Substitutions in a minibinder against a thiamine phosphate synthase/TenI domain-containing protein

The starting design was a 63-residue helical minibinder set against a thiamine phosphate synthase/TenI domain-containing protein from Eubacteriales. All structures and binding effects described here were inferred by computation, not observed.

Target sequence: MLICVTHRLLCPDDFSARLERIAAQHPYAIVLREKDLSESEYEALARDCLAICKRYHVPLNVNTHIEVARRIGCGGVHLPFHLLMQYKDELEDFTRVGVSLHSPEEAAQLAGTPATYVQAGHVFPTDCKAGVPPRGLSFLRNVCQATSLPVFGIGGITAARYPAVRKTGAAGACVMSGLMTCQNMEETMRPFL

Starting binder sequence: MSAEYRRIVLEAILRILQRARGDFDAEEREELERRVRRLLNNQDDDDDDAFQEVLEFFEMLYF

Predicted structure:
Amino acid sequence: MLICVTHRLLCPDDFSARLERIAAQHPYAIVLREKDLSESEYEALARDCLAICKRYHVPLNVNTHIEVARRIGCGGVHLPFHLLMQYKDELEDFTRVGVSLHSPEEAAQLAGTPATYVQAGHVFPTDCKAGVPPRGLSFLRNVCQATSLPVFGIGGITAARYPAVRKTGAAGACVMSGLMTCQNMEETMRPFL
Amino acid sequence: MSAEYRRIVLEAILRILQRARGDFDAEEREELERRVRRLLNNQDDDDDDAFQEVLEFFEMLYF
Repeated sequence: MLICVTHRLLCPDDFSARLERIAAQHPYAIVLREKDLSESEYEALARDCLAICKRYHVPLNVNTHIEVARRIGCGGVHLPFHLLMQYKDELEDFTRVGVSLHSPEEAAQLAGTPATYVQAGHVFPTDCKAGVPPRGLSFLRNVCQATSLPVFGIGGITAARYPAVRKTGAAGACVMSGLMTCQNMEETMRPFL
Repeated sequence: MSAEYRRIVLEAILRILQRARGDFDAEEREELERRVRRLLNNQDDDDDDAFQEVLEFFEMLYF
């Protein structure tokens, strides 16, 4: 299964038209990240994105802006682990609650929370700092063993690497740059669907 | 990927790194900028693998 993570500024073409091409392939969800926007700018974009996603019956998840999700009638949010734990008793109105985490220990704490899926990263880090061990596929396997929730790996997951990701027990992958920059959306998304 | 499309994406990465400078580790940002500028100055078609490595590096820093 595939989660699209957005980054509109990376797109070489019209973002709304690109988002429509992504939604037409029916990913598991689209996470509207867009960290550079003010809350009001984010809300305006999220309303437009929600309309596109509803037309294709694709879930949209709002990133971090819990009150924006409520105001626009979006049924899903995606949160870093610390915000999930802070707001865990205040999220029952959402049908989808994604969580970003970086350890099996955090995954083990998800029982009894409103979390519905996990984003675990990084799976394939670049070796830009010598002496730092890569997290790799063993990390992803350990996260999958620590929770019963569907786990989506993030970081360096290409079509060639995706079979190895699935062998860990992961339900799928999160992809950002490949979907924001590709020329053929159907061909690019097919290996992950 | 066409060389023009690759150039557009590489230039977009530089703009993002410049606008959000404080959101990234300085050493990692500088290394990524160095790789991006190298690819922009050398538009060899054999650099498709290097381009994909830049995208993966950017994705790592962004998350």

On binder helix 1, Y5, I8, V9, I13 and I16 covered target H7, L9, L10, P12 and T181, and Y5 formed hydrogen bonds with target R18 and the backbone of T181 and C182. On helix 3, binder E56 paired with target R161, while E59 hydrogen-bonded to the backbone of target G156, M176 and S177. Binder F58, M60, Y62 and the terminal F63 lay against target residues including H7, R33, H122 and M176. Each variant was compared with the parent sequence, meaning the best design up to that point.

1. The A12S+E59R variant's predicted grip on the target was far looser than before. No reliable bound structure emerged. Binder A12 had only grazed target L9, whereas E59 had bonded to three backbone positions. Backbone NH groups suit a carboxylate but not arginine, itself a hydrogen-bond donor, so E59R was the likelier cause.

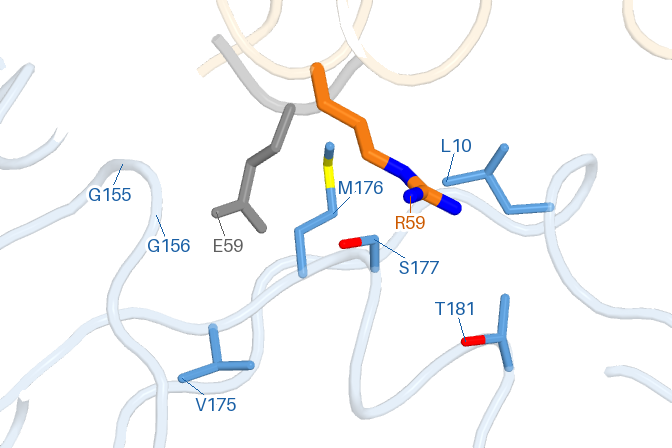
E59R is shown near target G156, M176 and S177, with the old side chain gray, the new one orange and target residues blue. The close-ups each come from a single predicted structure, whose polar contacts are dashed; the text counts only contacts that most of the models share.

2. According to the prediction, M1Y+F57Y made the binder worse at holding the target. Both positions had been marginal to the interface. The new Y1 rested against target C182 and Y57 against target T126, so these added contacts did not explain the decline.

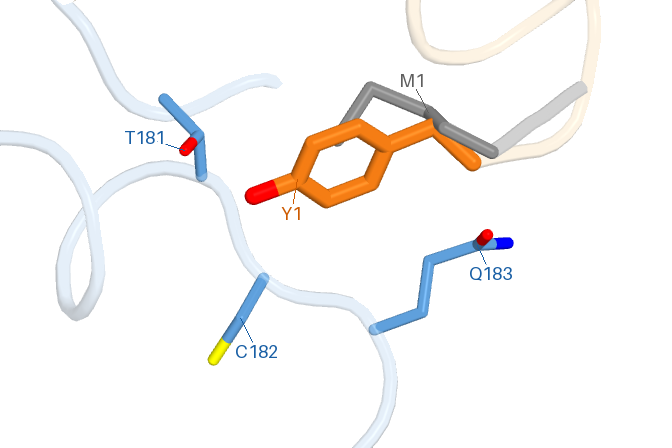
M1Y is shown with target T181, C182 and Q183.

3. For I13P+I16R+Y62F, the computed verdict was strongly unfavorable. The binder could not be placed with certainty. Proline at position 13 may have disrupted helix 1, and arginine at 16 put a charge where isoleucine had covered target H7, L9 and L10. Y62F removed only a hydroxyl, but its effect could not be separated.

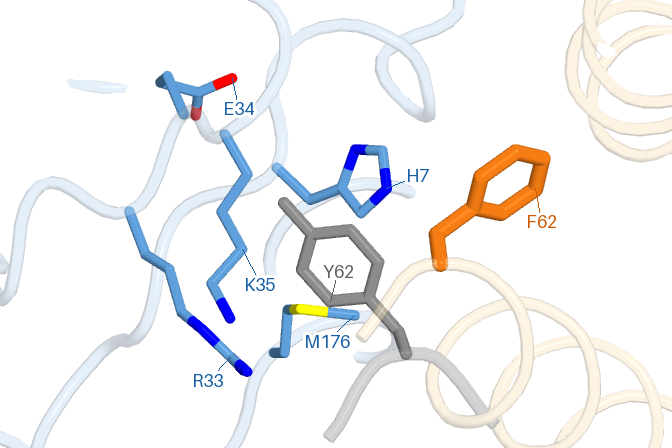
Y62F is shown with target H7, R33, K35 and M176.

4. E59M+Y62L+F63Y produced far looser predicted binding than the parent sequence. The model found no dependable binding arrangement. Methionine could not reproduce the hydrogen bonds of binder E59, a plausible cause, although two aromatic residues touching target R33 and M176 changed at the same time.

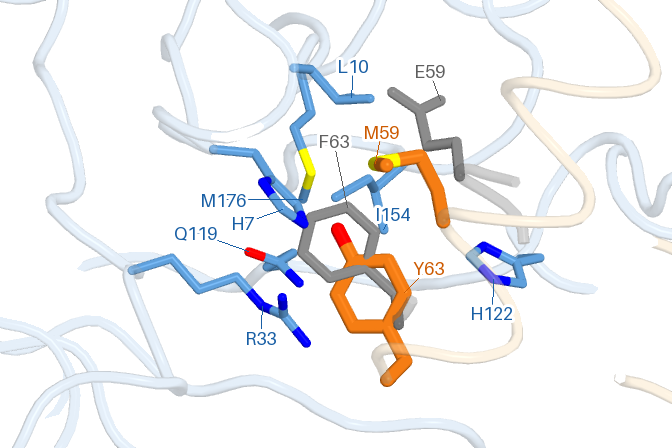
F63Y and E59M are shown with target R33, H122, I154 and M176.

5. The S2H+F58S variant was predicted to bind the target much worse. Its position on the target was again unresolved. Binder S2 had merely brushed target Q183, but the F58 ring had covered target H7, L10 and M176. A small, polar serine probably left that largely nonpolar patch unfilled.

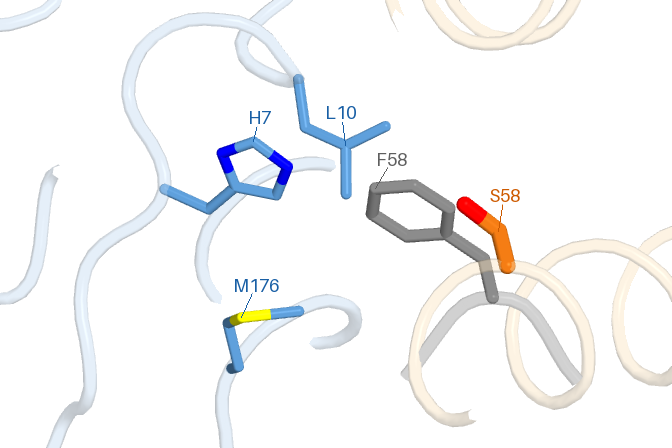
F58S is shown with target H7, L10 and M176.

6. The A20M+E56N variant's modelled grip was tighter than before. Binder A20 had made no lasting contact, whereas the longer methionine reached target K35 and D36. Binder R19 also gained a salt bridge to D36, though near the like-charged target R8. N56 gave up the salt bridge to target R161, and binder E59 and M60 each lost a hydrogen bond. The extended contact along helix 1 may have outweighed these losses. This variant became the parent sequence.

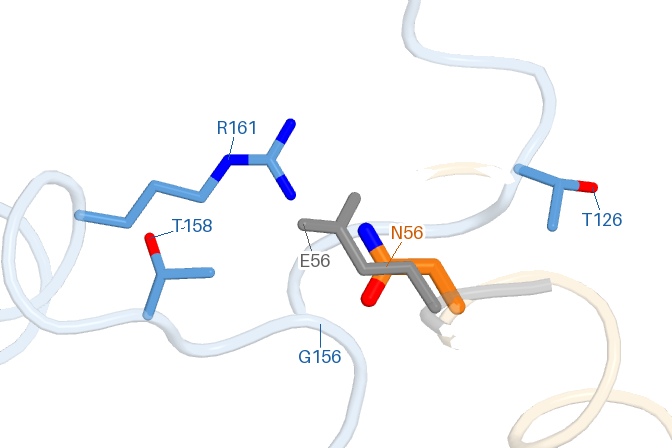
E56N is shown with target T126, G156, T158 and R161.

7. According to the prediction, R19K+Y62T made the binder better at holding the target. K19 preserved the salt bridge to target D36 and remained near R8. T62 kept a backbone hydrogen bond to target R33 and contact with M176, but shed the tyrosine's contacts with H7 and K35. A large ring was apparently unnecessary there, although the contacts did not explain the gain. Both substitutions were carried forward.

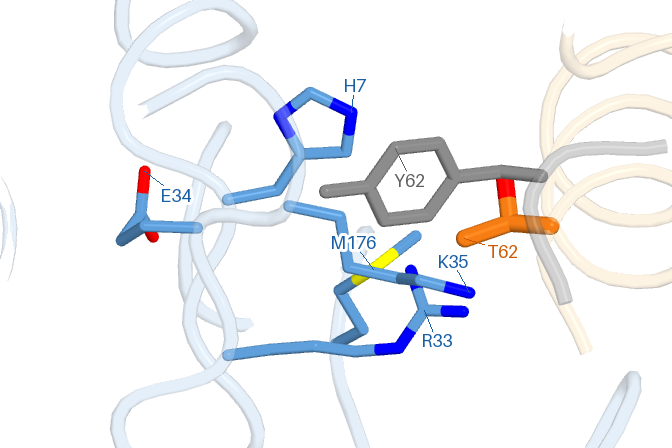
Y62T is shown with target H7, R33, K35 and M176.

8. For Y5E+F63Y, the predicted verdict was unfavorable. E5 touched only target Q183, losing the tyrosine's contacts with P12, R18, T181 and C182. Y63 formed new hydrogen bonds with the backbone of target L101, Q119 and G121, but both it and binder T62 lost contact with M176. Lost nonpolar contact at either end may have outweighed the new bonds.

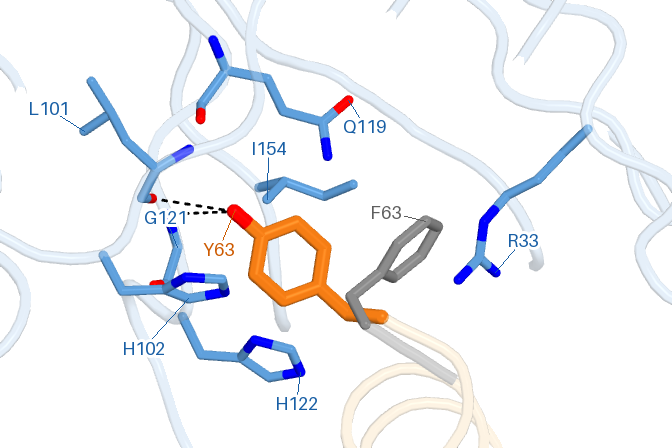
F63Y is shown with target R33, L101, Q119, G121 and H122.

9. V9I+D47I+Q52E produced tighter computed binding than the parent sequence. I9 met the same target residues as valine, P12 and T181, and its extra carbon may have improved the fit. E52 stayed against target T158, and position 47 remained outside the interface. Binder L55 gained a backbone hydrogen bond to target S177 as E59 lost a bond to that residue. No single cause was evident, and all three substitutions entered the parent sequence.

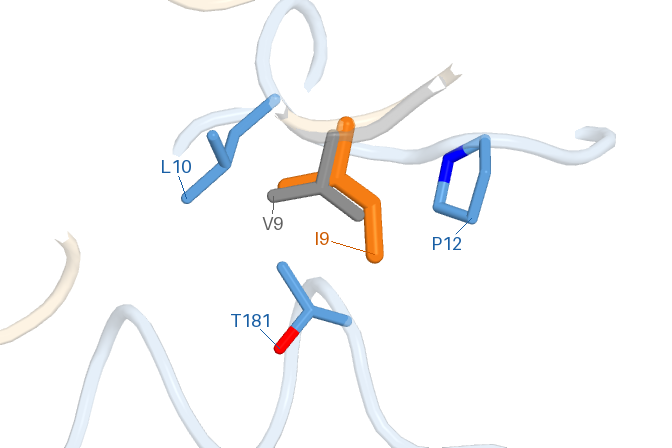
V9I is shown with target L10, P12 and T181.

10. The E52S+L55P variant was predicted to bind the target much worse. S52 no longer reached target T158, and P55 kept a backbone hydrogen bond to target S177 but lost the leucine's packing against it. Binder E59 also lost its bond to target G156. Proline lacks the backbone NH that a helix needs, so distortion of helix 3 was a reasonable inference.

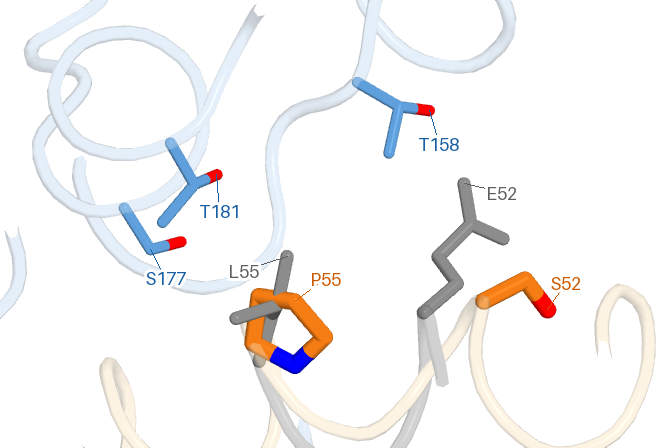
L55P and E52S are shown with target T158, S177 and T181.

11. The Y5F+F63K variant's predicted grip was looser than before. F5 still lay against target P12 and Q183 but, lacking the hydroxyl, made no hydrogen bonds to R18, T181 or C182. K63 left target V5, R33, I154 and M176 for contacts with H122 and K35. Either change could have been responsible.

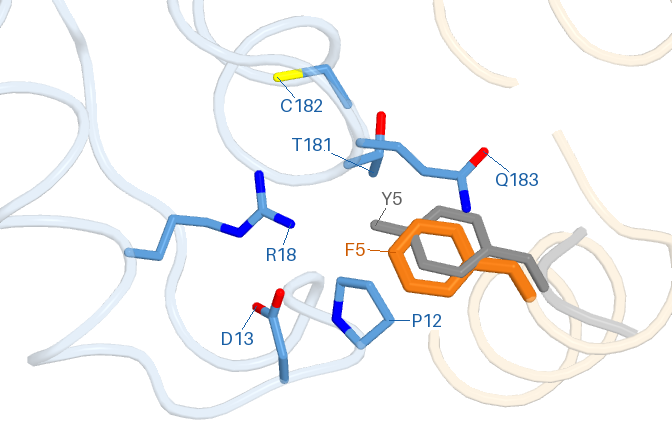
Y5F is shown with target P12, R18, T181 and C182.

12. According to the prediction, T62S+F63Q left the binder about as good at holding the target. S62 retained the backbone hydrogen bond to target R33, Q63 lay against target H122 and I154, and neither touched M176. This suggested that the last two side chains were fairly replaceable. The parent sequence was retained.

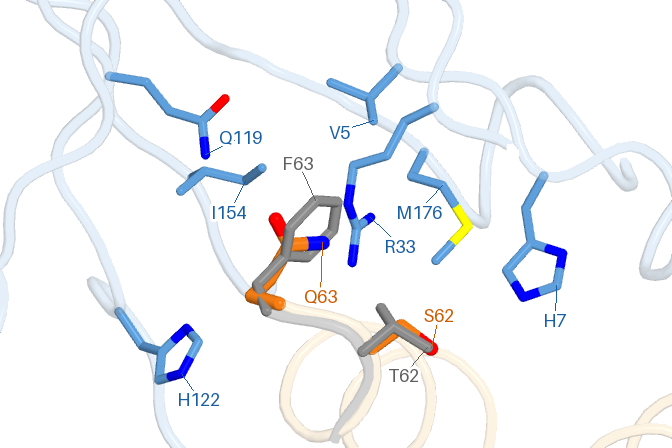
F63Q and T62S are shown with target R33, H122, I154 and M176.

13. For M20E+E59L, the modelled verdict was unfavorable. E20 replaced the methionine's packing with a negative charge beside target D36, and binder K19 lost its salt bridge to that residue. L59 made contact with target I154, G155 and M176 but could not form the glutamate's hydrogen bonds. Charge repulsion and lost bonding were both plausible causes.

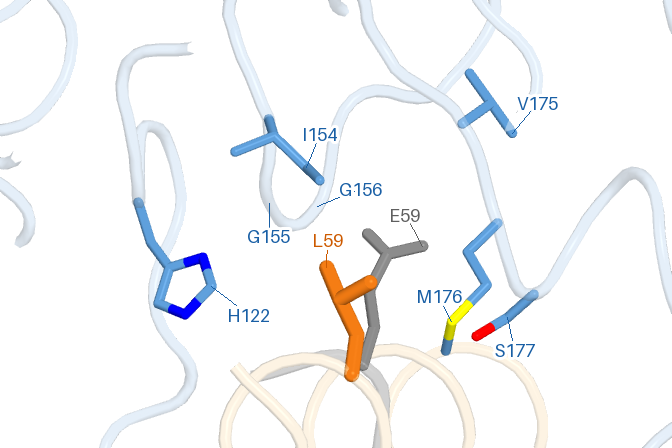
E59L is shown with target I154, G155, G156, M176 and S177.

14. Y5F+K19H produced looser predicted binding than the parent sequence. F5 again lacked the tyrosine's hydrogen bonds, and the shorter, mostly uncharged H19 lost the salt bridge to target D36. Binder position 5 had now been changed in three variants, all predicted to be weaker, which pointed to the tyrosine hydroxyl, although each carried a second substitution.

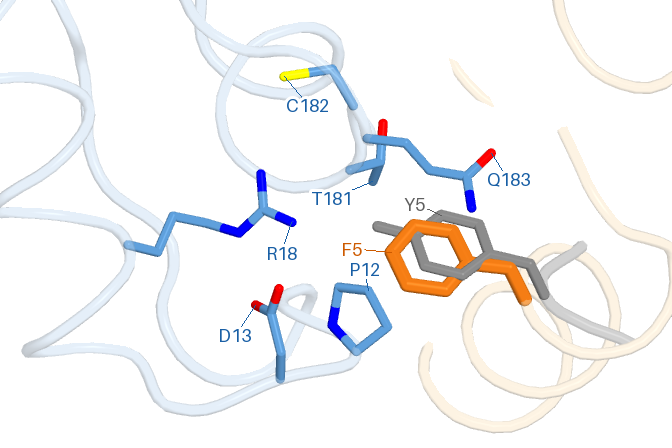
Y5F is shown with target P12, R18, T181 and Q183.

15. The I9A+L55K+N56Q variant was predicted to bind the target much worse. A9 kept contact with target T181 but not P12, and K55 lost the backbone hydrogen bond to target S177. In the parent sequence, N56 bonded to the backbone of target F124 and G156, whereas the longer Q56 only rested against G156. Small gains along helix 1 evidently did not compensate.

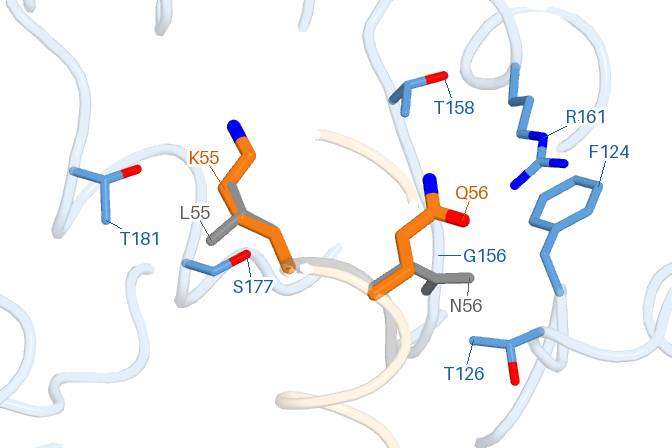
N56Q and L55K are shown with target F124, G156, S177 and T181.

16. The I13V+N56Q+F63D variant's computed grip was about as tight as before. V13 made only faint contact with target L10, and Q56 again lacked the asparagine's hydrogen bonds. D63 formed a salt bridge with target R33 and a hydrogen bond with H122, which may have offset those losses. The tolerance of N56Q here suggested that I9A or L55K had mattered more in variant 15. The parent sequence was retained.

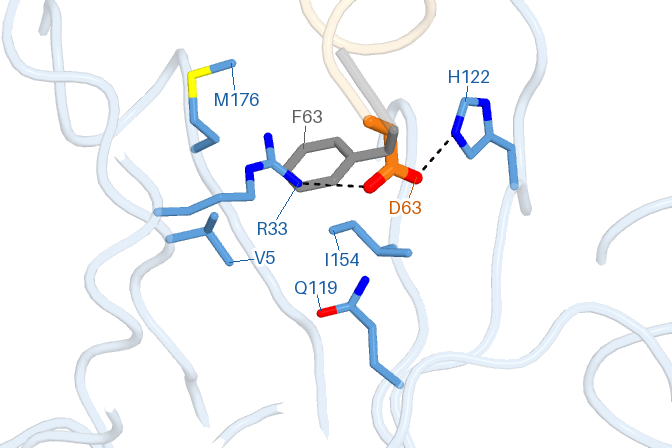
F63D is shown with target R33, H122, I154 and M176.

The best design overall was variant 9, which carried V9I+R19K+A20M+D47I+Q52E+E56N+Y62T. It was predicted to bind far better than the starting design, and its interface was modelled with confidence.

Final binder sequence: MSAEYRRIILEAILRILQKMRGDFDAEEREELERRVRRLLNNQDDDIDDAFEEVLNFFEMLTF

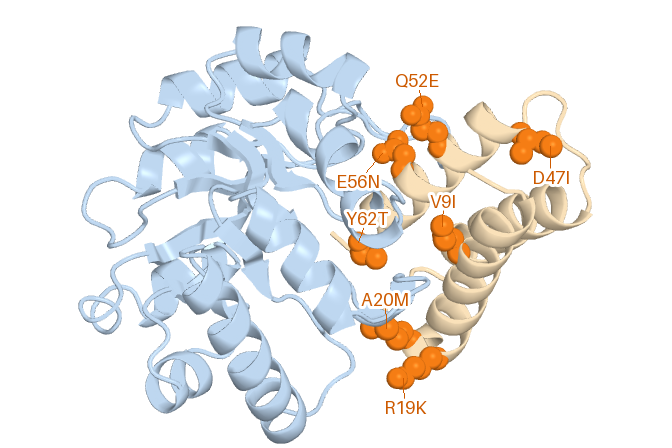
The whole final complex is shown with the target pale blue, the binder pale orange and side chains that differ from the start as orange spheres.

Because substitutions were always made in combination, preferences at single positions remained inferences. The predictions favored three main contacts: tyrosine at binder position 5, bonding to target R18 and the T181 and C182 backbone; glutamate at 59, bonding to the backbone of target G156, M176 and S177; and phenylalanine at 58, covering target H7, L10 and M176. Around these, they favored branched nonpolar side chains at binder positions 9, 13 and 16 over target L9, L10 and P12, leucine at 55 against target S177, and lysine at 19 with methionine at 20 beside target D36.

The predictions also favored asparagine at binder position 56 and threonine at 62, while tolerating glutamine and serine there, respectively, and glutamine or aspartate at 63. They argued against proline within helices 1 and 3, an acid facing target D36, small or charged replacements for the nonpolar contacts at 9, 16, 55 and 58, and losing the hydrogen-bonding groups of binder Y5 and E59.